# Nanobody substitutions against a KTSC domain protein

The target is a KTSC domain-containing protein from Mesorhizobium.

Target sequence: MPVQKAAALEPERYTVYCADDRIEVSFWDIEQMKVRAGSNVCQFQSYTSYSNALNFAQKNFGGEGATCSC

Starting nanobody, numbered sequentially along the chain: QVQLVESGGGLVQAGGSLKVSCAASGRSISEYSMAWFRQAPGKEREFVSGIFKGGGTFYADSVKGRFTISRDNTKNTVSLQMDSLKPEDTAVYYCAAHRNGNIITLEPEEYDYWGQGTQVTVSS

Structure prediction before any mutation:
């Protein structure tokens, strides 16, 4: 198999977070999210597809930007 | 080591209510996320509800508005109040704990500790 160049790798995991009381989908892990949002971050389900993570967020919370709490 | 023991299961008529409880021992659950899963005969274990260490809650779509999860860190317990029960809620209900209190996941294999379950049967 050809060696894939590192410059444009797609993320393999998208996670739904509650960060600063708002729903956010990100490829960052929870420790990376805490760098931006401090301790006010909690994690829900992860997916290998960005569209599936967005659908989870929409179905369960009303989409990215919806209010939430940890 | 955390040991989890469920109680409060039983037989209830459709439309009725039941509260199941999970008592933890060995360590305080104050830093853990806690979740309820259930398993009906012939089906895979499925997520029901979870509660972060900070108190935020999350519910499976099939139980939203009918079930309420709560925790009492002073009693080291987690409870699930189940209202408007339906025959399809019949299952063994399991309590689970995740060592990272900021994580709730639908994947049973990610939880560190499990109870042995309590049977809930909803008759029509």
């Amino acid at each position: 198999m050809p060696v894939q160049k590192a410059a444009a790798l797609e993320p393999e995991r998208y996670t739904v977070y509650c960060a600063d009381d708002r729903i956010e989908v990100s490829f960052w892990d929870i420790e990376q999210m805490k760098v931006r949002a401090g301790s006010n971050v909690c994690q829900f389900q992860s997916y290998t597809s960005y569209s599936n993570a967005l659908n989870f967020a929409q179905k369960n919370f009303g989409g990215e930007g919806a209010t939430c709490s940890c | 080591q955390v040991q989890l023991v469920e109680s409060g299961g039983g037989l209830v008529q459709a439309g009725g209510s039941l509260k199941v409880s999970c008592a933890a021992s060995g360590r305080s659950i104050s830093e853990y996320s806690m979740a309820w899963f259930r398993q009906a005969p012939g089906k895979e274990r499925e997520f029901v509800s979870g509660i972060f260490k900070g108190g935020g809650t999350f519910y499976a779509d099939s139980v939203k508005g009918r079930f309420t999860i709560s925790r009492d860190n002073t009693k080291n317990t987690v409870s699930l109040q189940m209202d408007s029960l339906k025959p399809e809620d019949t299952a063994v209900y399991y309590c689970a704990a995740h060592r990272n209190g900021n994580i709730i996941t639908l994947e049973p294999e990610e939880y560190d500790y499990w109870g042995q379950g309590t049977q809930v049967t909803v008759s029509s």

Every structure and outcome here is computed, and none rests on a binding measurement.

1. The first variant combines S33A in CDR1 with N102L in CDR3, and computed binding goes up. Binder residue 33 has no steady target contact in either form. Leu102 keeps the asparagine's packing against target Cys42 and its backbone hydrogen bond to target Gln43, and also reaches target Ile30. That nonpolar contact is a plausible source of the gain, although neither substitution is tested alone. The variant becomes the incumbent.

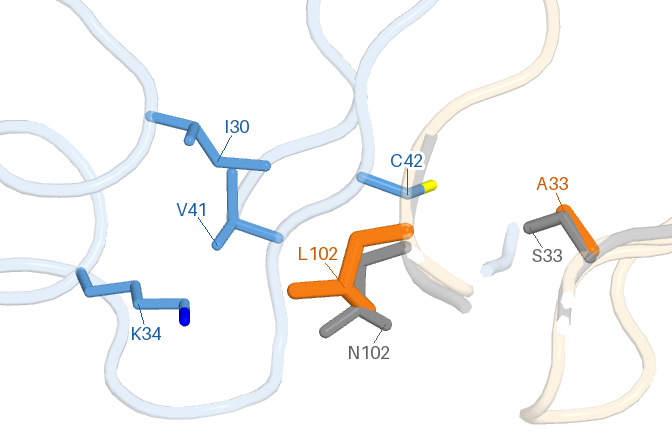
N102L and S33A with target Ile30, Lys34, Val41 and Cys42; old side chains are gray, new ones orange and target residues blue. In every panel, a dashed line is a polar contact in that particular model; the description keeps to bonds found in a majority of the models.

2. F52Y and F58Y, both in CDR2, are predicted to diminish binding sharply. In the incumbent, Phe52 rests against target Cys42, Gln43, Phe44 and Cys70, while Phe58 lies on target Phe44, Phe56, Asn60 and Phe61. The variant cannot be placed reliably on the target. Each tyrosine adds a hydroxyl, which may be costly to bury in these largely nonpolar sites.

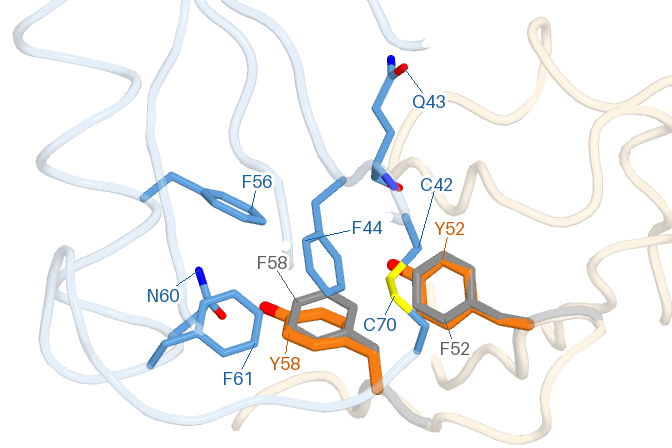
F52Y and F58Y, overlaid on the incumbent's pose, with target Cys42, Phe44, Phe56, Phe61 and Cys70.

3. With F52Y alone, predicted affinity falls steeply. No dependable binding mode emerges, so one hydroxyl on the ring beside target Cys42 and Phe44 suffices for a large loss. It may lack room or a hydrogen-bonding partner. The effect of Tyr58 remains unknown.

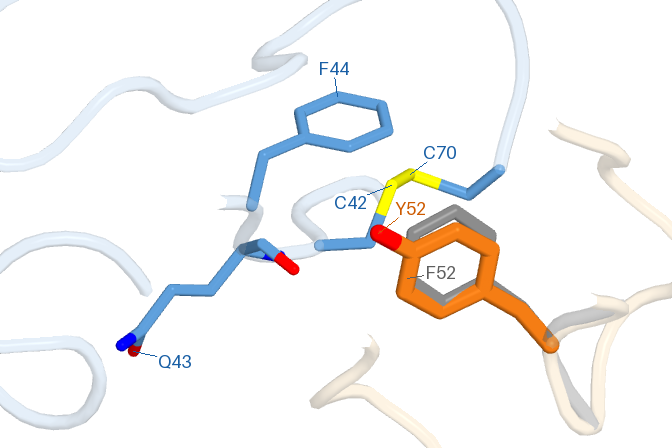
F52Y, overlaid on the incumbent's pose, with target Cys42, Gln43, Phe44 and Cys70.

4. A variant carrying G56F in CDR2 and H98K and T105S in CDR3 is inferior by the score. Binder Gly56 forms a backbone hydrogen bond with target Cys70; the replacing ring instead packs against target Phe44, Phe61, Ser69 and Cys70, and binder Phe52 loses touch with Cys70. Ser105 only grazes target Gln45, to which threonine was hydrogen-bonded, and residue 98 makes no lasting contact either way. Binder Asp61 gains a salt bridge to target Lys59, and binder Ile103 meets target Ile30. The lost hydrogen bonds may outweigh these additions.

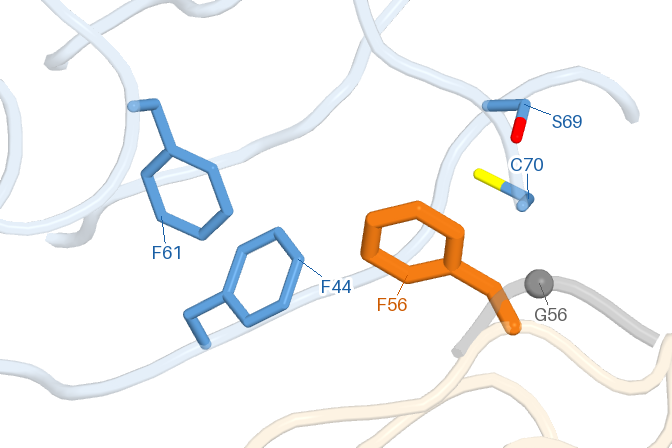
G56F with target Phe44, Phe61, Ser69 and Cys70.

5. F58W is strongly disfavored by the calculation. Tryptophan retains target Phe44 and Phe56 and picks up Gln45, but gives up Asn60 and Phe61 on the target's helix. The larger ring apparently cannot settle where phenylalanine does.

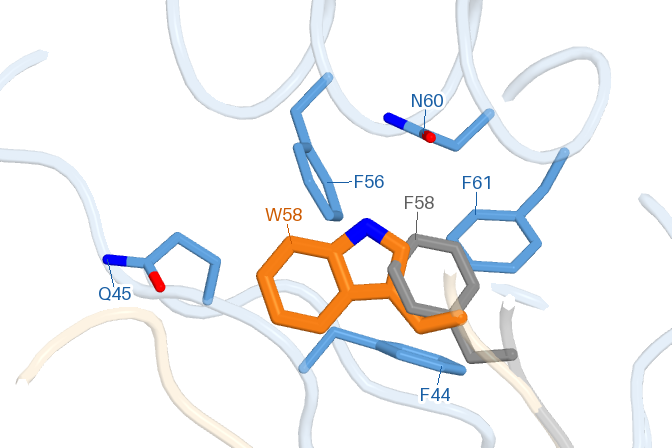
F58W with target Phe44, Gln45, Phe56, Asn60 and Phe61.

6. On substitution F58P, computed binding goes far down. The model finds no trustworthy arrangement of the two proteins. Proline is probably too short to cover the target's cluster of phenylalanines, and its ring may also distort the binder's backbone.

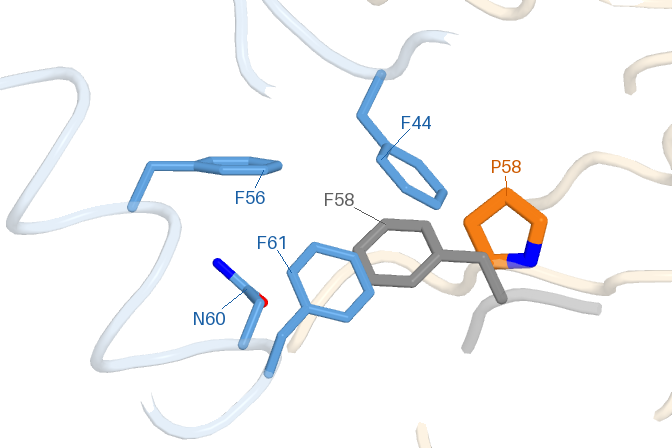
F58P with target Phe44, Phe56, Asn60 and Phe61.

7. Pairing F52Y with I104L in CDR3 makes predicted affinity fall heavily. Binder Ile104 normally hydrogen-bonds to target Gln43, backbone to backbone, but the variant's placement is too uncertain to follow that bond. Since F52Y alone causes a large loss, little can be learned about Leu104.

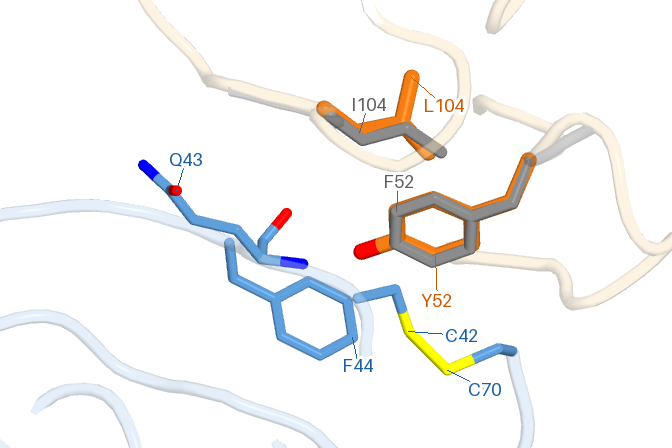
F52Y and I104L, overlaid on the incumbent's pose, with target Cys42, Gln43, Phe44 and Cys70.

8. F52L is predicted to diminish binding greatly. The ring's packing along target Cys42, Gln43 and Phe44 gives way to an unresolved interface. Leucine is nonpolar too, so hydrophobicity alone is insufficient here, and side-chain shape probably matters.

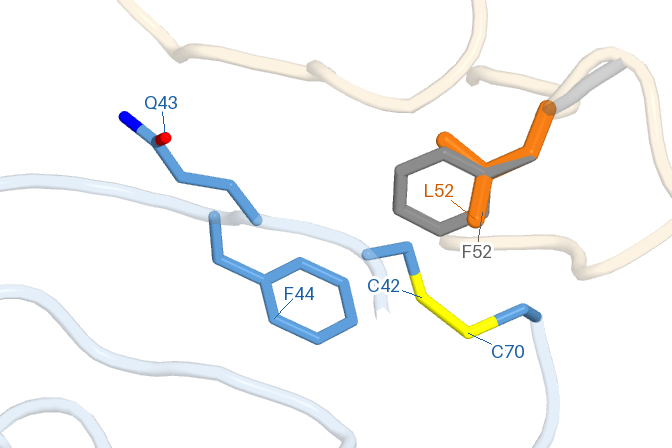
F52L, overlaid on the incumbent's pose, with target Cys42, Gln43, Phe44 and Cys70.

9. G56A is predicted to boost binding. Alanine packs against target Cys70, which glycine engaged through its backbone, while binder Phe52 loses its contact with that cysteine. The methyl group may fill a small gap and stiffen CDR2. Binder Asp61 forms a salt bridge with target Lys59, and binder Ile103 touches target Ile30, but both contacts also arise in variant 4 and so do not guarantee a gain. Ala56 joins the incumbent.

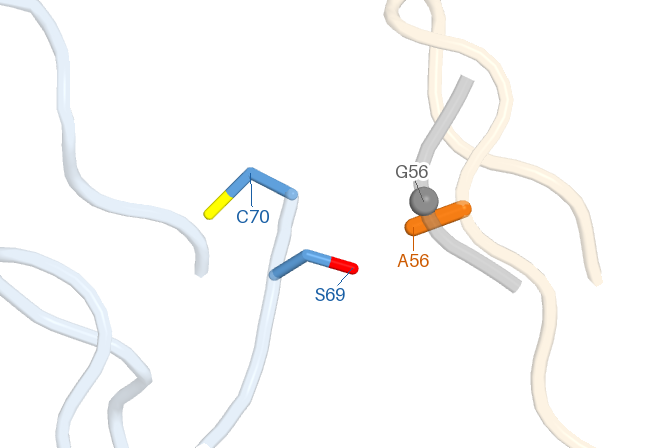
G56A with target Ser69 and Cys70.

10. Together, G54H in CDR2 and I104N are far inferior by the score. Binder Gly54 only brushes target Cys70, whereas histidine lies against target Gln43. Asn104 loses the backbone bond to Gln43 and sits by target Lys59 instead. This suggests that the binder has shifted and CDR3 has left the target's strand, though either substitution could be responsible.

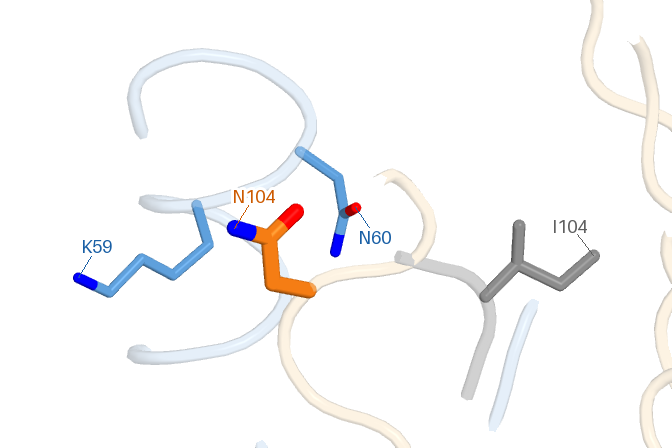
I104N, with the incumbent overlaid on the new pose, beside target Lys59 and Asn60.

11. G55Y in CDR2, with L102M and E107I in CDR3, sends computed binding sharply down. Tyr55, like glycine, hardly meets target Cys70. Met102 preserves the backbone bond to target Gln43 but trades Ile30 for Cys42 and Cys70. Ile107 cannot supply the side-chain hydrogen bond that glutamate offers target Gln45. Losing the Ile30 and Gln45 interactions could explain the result, as could the loss of glycine's flexibility.

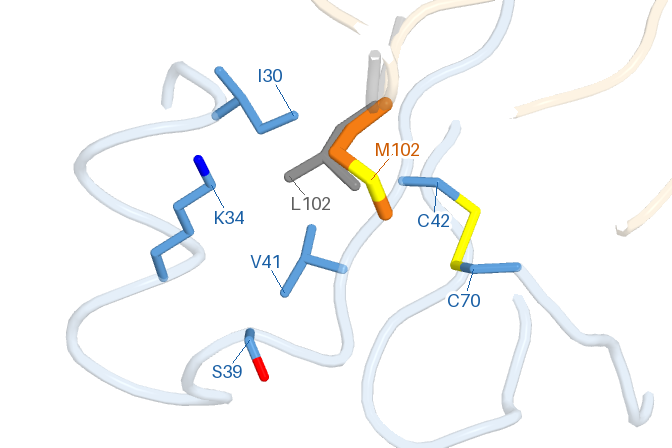
L102M with target Ile30, Lys34, Cys42 and Cys70.

12. The combination of F52V, F58L and I104V is favored by the calculation. Val52 packs only on target Cys42, relinquishing Gln43 and Phe44. Leu58 keeps all of phenylalanine's partners, so that site does not require an aromatic ring. Val104 maintains the backbone bond to target Gln43, and binder Gly55 gains one to target Cys70. Smaller side chains may let CDR2 sit closer, but none can be credited individually, and the contacts do not explain why valine is accepted here when Leu52 alone was not. All three enter the incumbent.

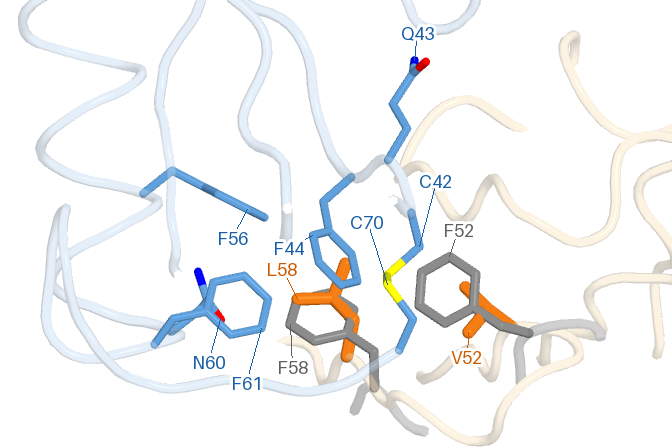
F52V and F58L with target Cys42, Phe44, Phe56, Asn60, Phe61 and Cys70.

13. Predicted affinity falls a long way with L102E and L106Y, both in CDR3. In the incumbent, Leu102 touches target Ile30, while Leu106 packs on target Gln45 and Phe56 and hydrogen-bonds to Gln45 through its backbone. No convincing complex is obtained for the variant. A charge beside Ile30 and a bulkier ring beside the target's Phe56 are both plausible liabilities.

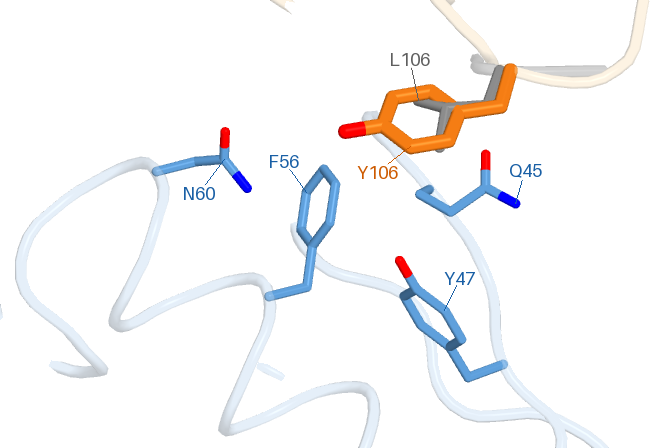
L106Y, overlaid on the incumbent's pose, with target Gln45, Tyr47, Phe56 and Asn60.

14. A56G and L102N restore two starting residues, and the calculation strongly disfavors the pair. By now binder Ala56 both packs on target Cys70 and shares a backbone hydrogen bond with it. Without its methyl group and the leucine beside target Ile30, the binding mode becomes uncertain. The result agrees with variants 1 and 9, and these contacts may matter more once residues 52 and 58 are smaller.

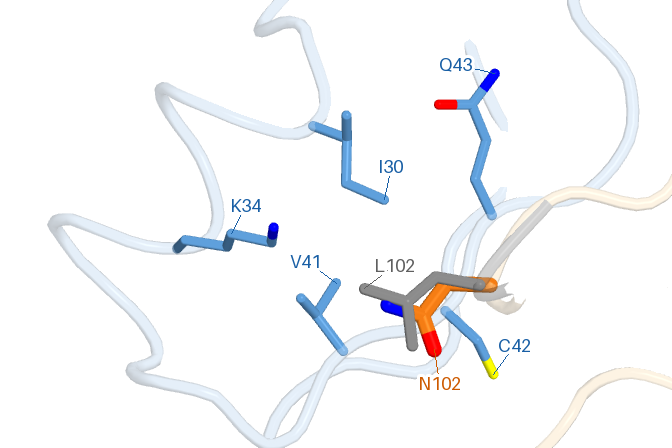
L102N, overlaid on the incumbent's pose, with target Ile30, Cys42 and Gln43.

15. L58N is markedly inferior by the score. Asparagine still touches target Phe44 and Phe61 but loses Phe56 and Asn60, and a hydrogen bond from binder Thr105 to target Gln45 does not compensate. Because asparagine is close to leucine in size, its polarity is the likely problem on this aromatic surface.

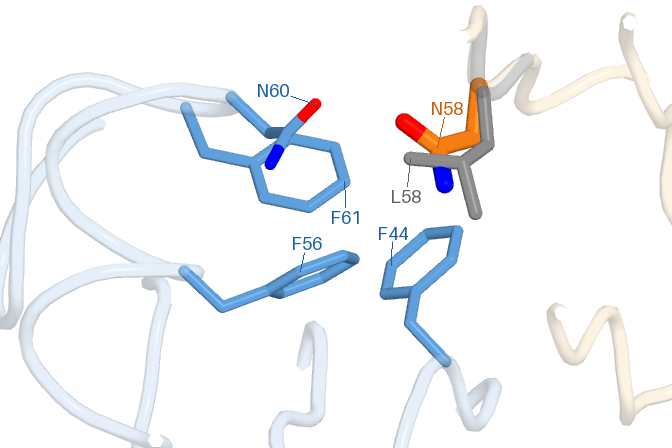
L58N with target Phe44, Phe56, Asn60 and Phe61.

16. Introducing A56F and L58F is predicted to diminish binding severely. The model cannot position this variant with confidence. Phe58 is accommodated in earlier incumbents, so suspicion falls on a large ring replacing the methyl beside target Cys70, or on crowding between the two new rings.

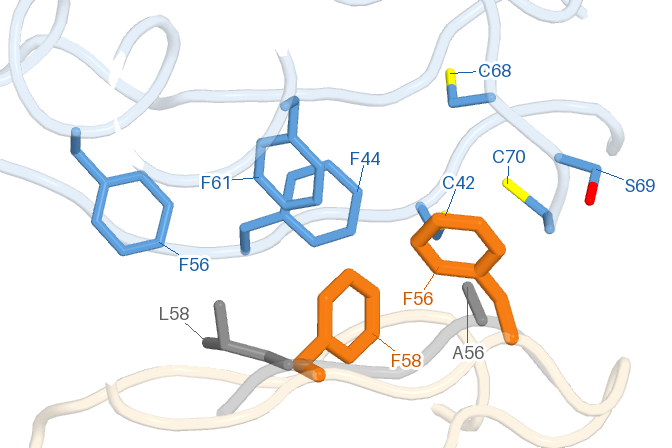
A56F and L58F with target Phe44, Phe56, Phe61, Ser69 and Cys70.

17. With G55S and L58D, computed binding goes down drastically. No reliable structure of the complex results. Aspartate would put a charge among the target's phenylalanines, where even neutral asparagine fares poorly. Serine may also restrict the backbone geometry that lets binder Gly55 bond to target Cys70.

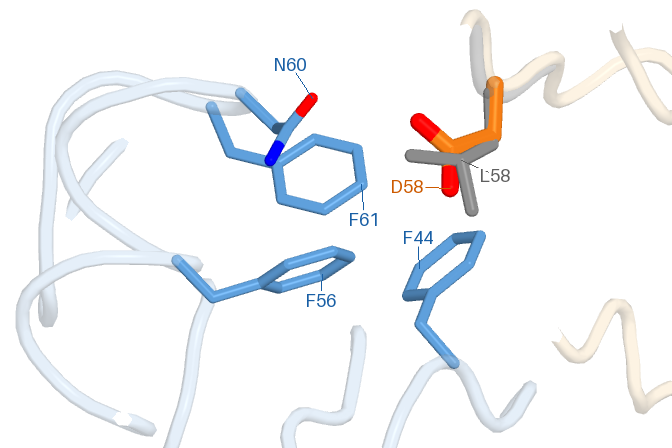
L58D, overlaid on the incumbent's pose, with target Phe44, Phe56, Asn60 and Phe61.

18. The calculation heavily disfavors V52Y with T105Q. The incumbent's Val52 rests on target Cys42, and its Thr105 only skims target Phe44 and Gln45; the variant's contacts cannot be established. Every variant containing Tyr52 suffers a large loss, which makes it the likelier cause and leaves Gln105 unjudged.

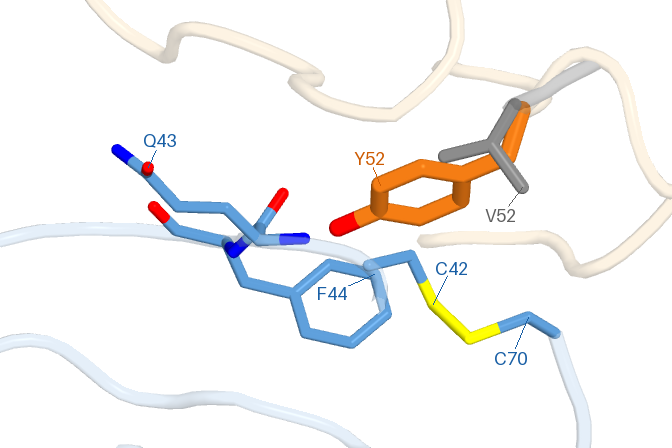
V52Y, overlaid on the incumbent's pose, with target Cys42, Gln43, Phe44 and Cys70.

19. Under A56H, L102Y and L106N, predicted affinity falls steeply. The substitutions replace nonpolar side chains that pack on target Cys70, Ile30 and Phe56, respectively, and no well-defined interface remains. Added bulk at 56 and 102 or polarity at 106 could each contribute.

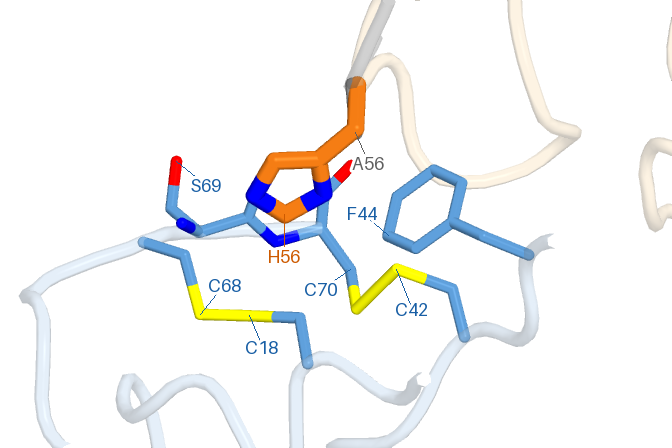
A56H, overlaid on the incumbent's pose, with target Cys42, Phe44, Ser69 and Cys70.

The best design is variant 12, which carries S33A, F52V, G56A, F58L, N102L and I104V. It is far superior to the starting nanobody by the score, and its interface is predicted with confidence.

Final sequence: QVQLVESGGGLVQAGGSLKVSCAASGRSISEYAMAWFRQAPGKEREFVSGIVKGGATLYADSVKGRFTISRDNTKNTVSLQMDSLKPEDTAVYYCAAHRNGLIVTLEPEEYDYWGQGTQVTVSS

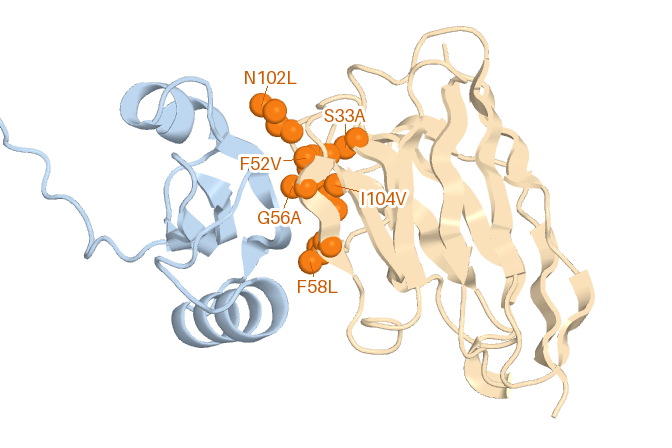
The final complex, with the target pale blue, the binder pale orange and the side chains that differ from the start as orange spheres.

The predictions favor a binder that pairs its backbone with the target's strand and surrounds that pairing with modestly sized nonpolar side chains. In CDR3, residues 102 and 104 bond through the backbone to target Gln43, on which Ile103 packs, while Leu106 and Glu107 hydrogen-bond to target Gln45. Leucine suits 102, beside target Ile30, and 106, beside target Phe56; valine or isoleucine serves at 104.

In CDR2, position 58 calls for leucine or phenylalanine to cover target Phe44, Phe56, Asn60 and Phe61. Position 52, against target Cys42, accepts phenylalanine or, alongside Leu58 and Val104, valine. Gly55 and Ala56 hold target Cys70 through backbone bonds and a small methyl contact. At the edge, framework residues Asp61 and Lys64 provide a salt bridge and hydrogen bonds to target Lys59 and Asn60.

The calculations argue most directly against tyrosine or leucine at 52 and tryptophan, proline or asparagine at 58. Rings at 56, a charge at 58 and polar replacements for the CDR3 leucines also appear unfavorable, though that evidence comes from variants with several substitutions.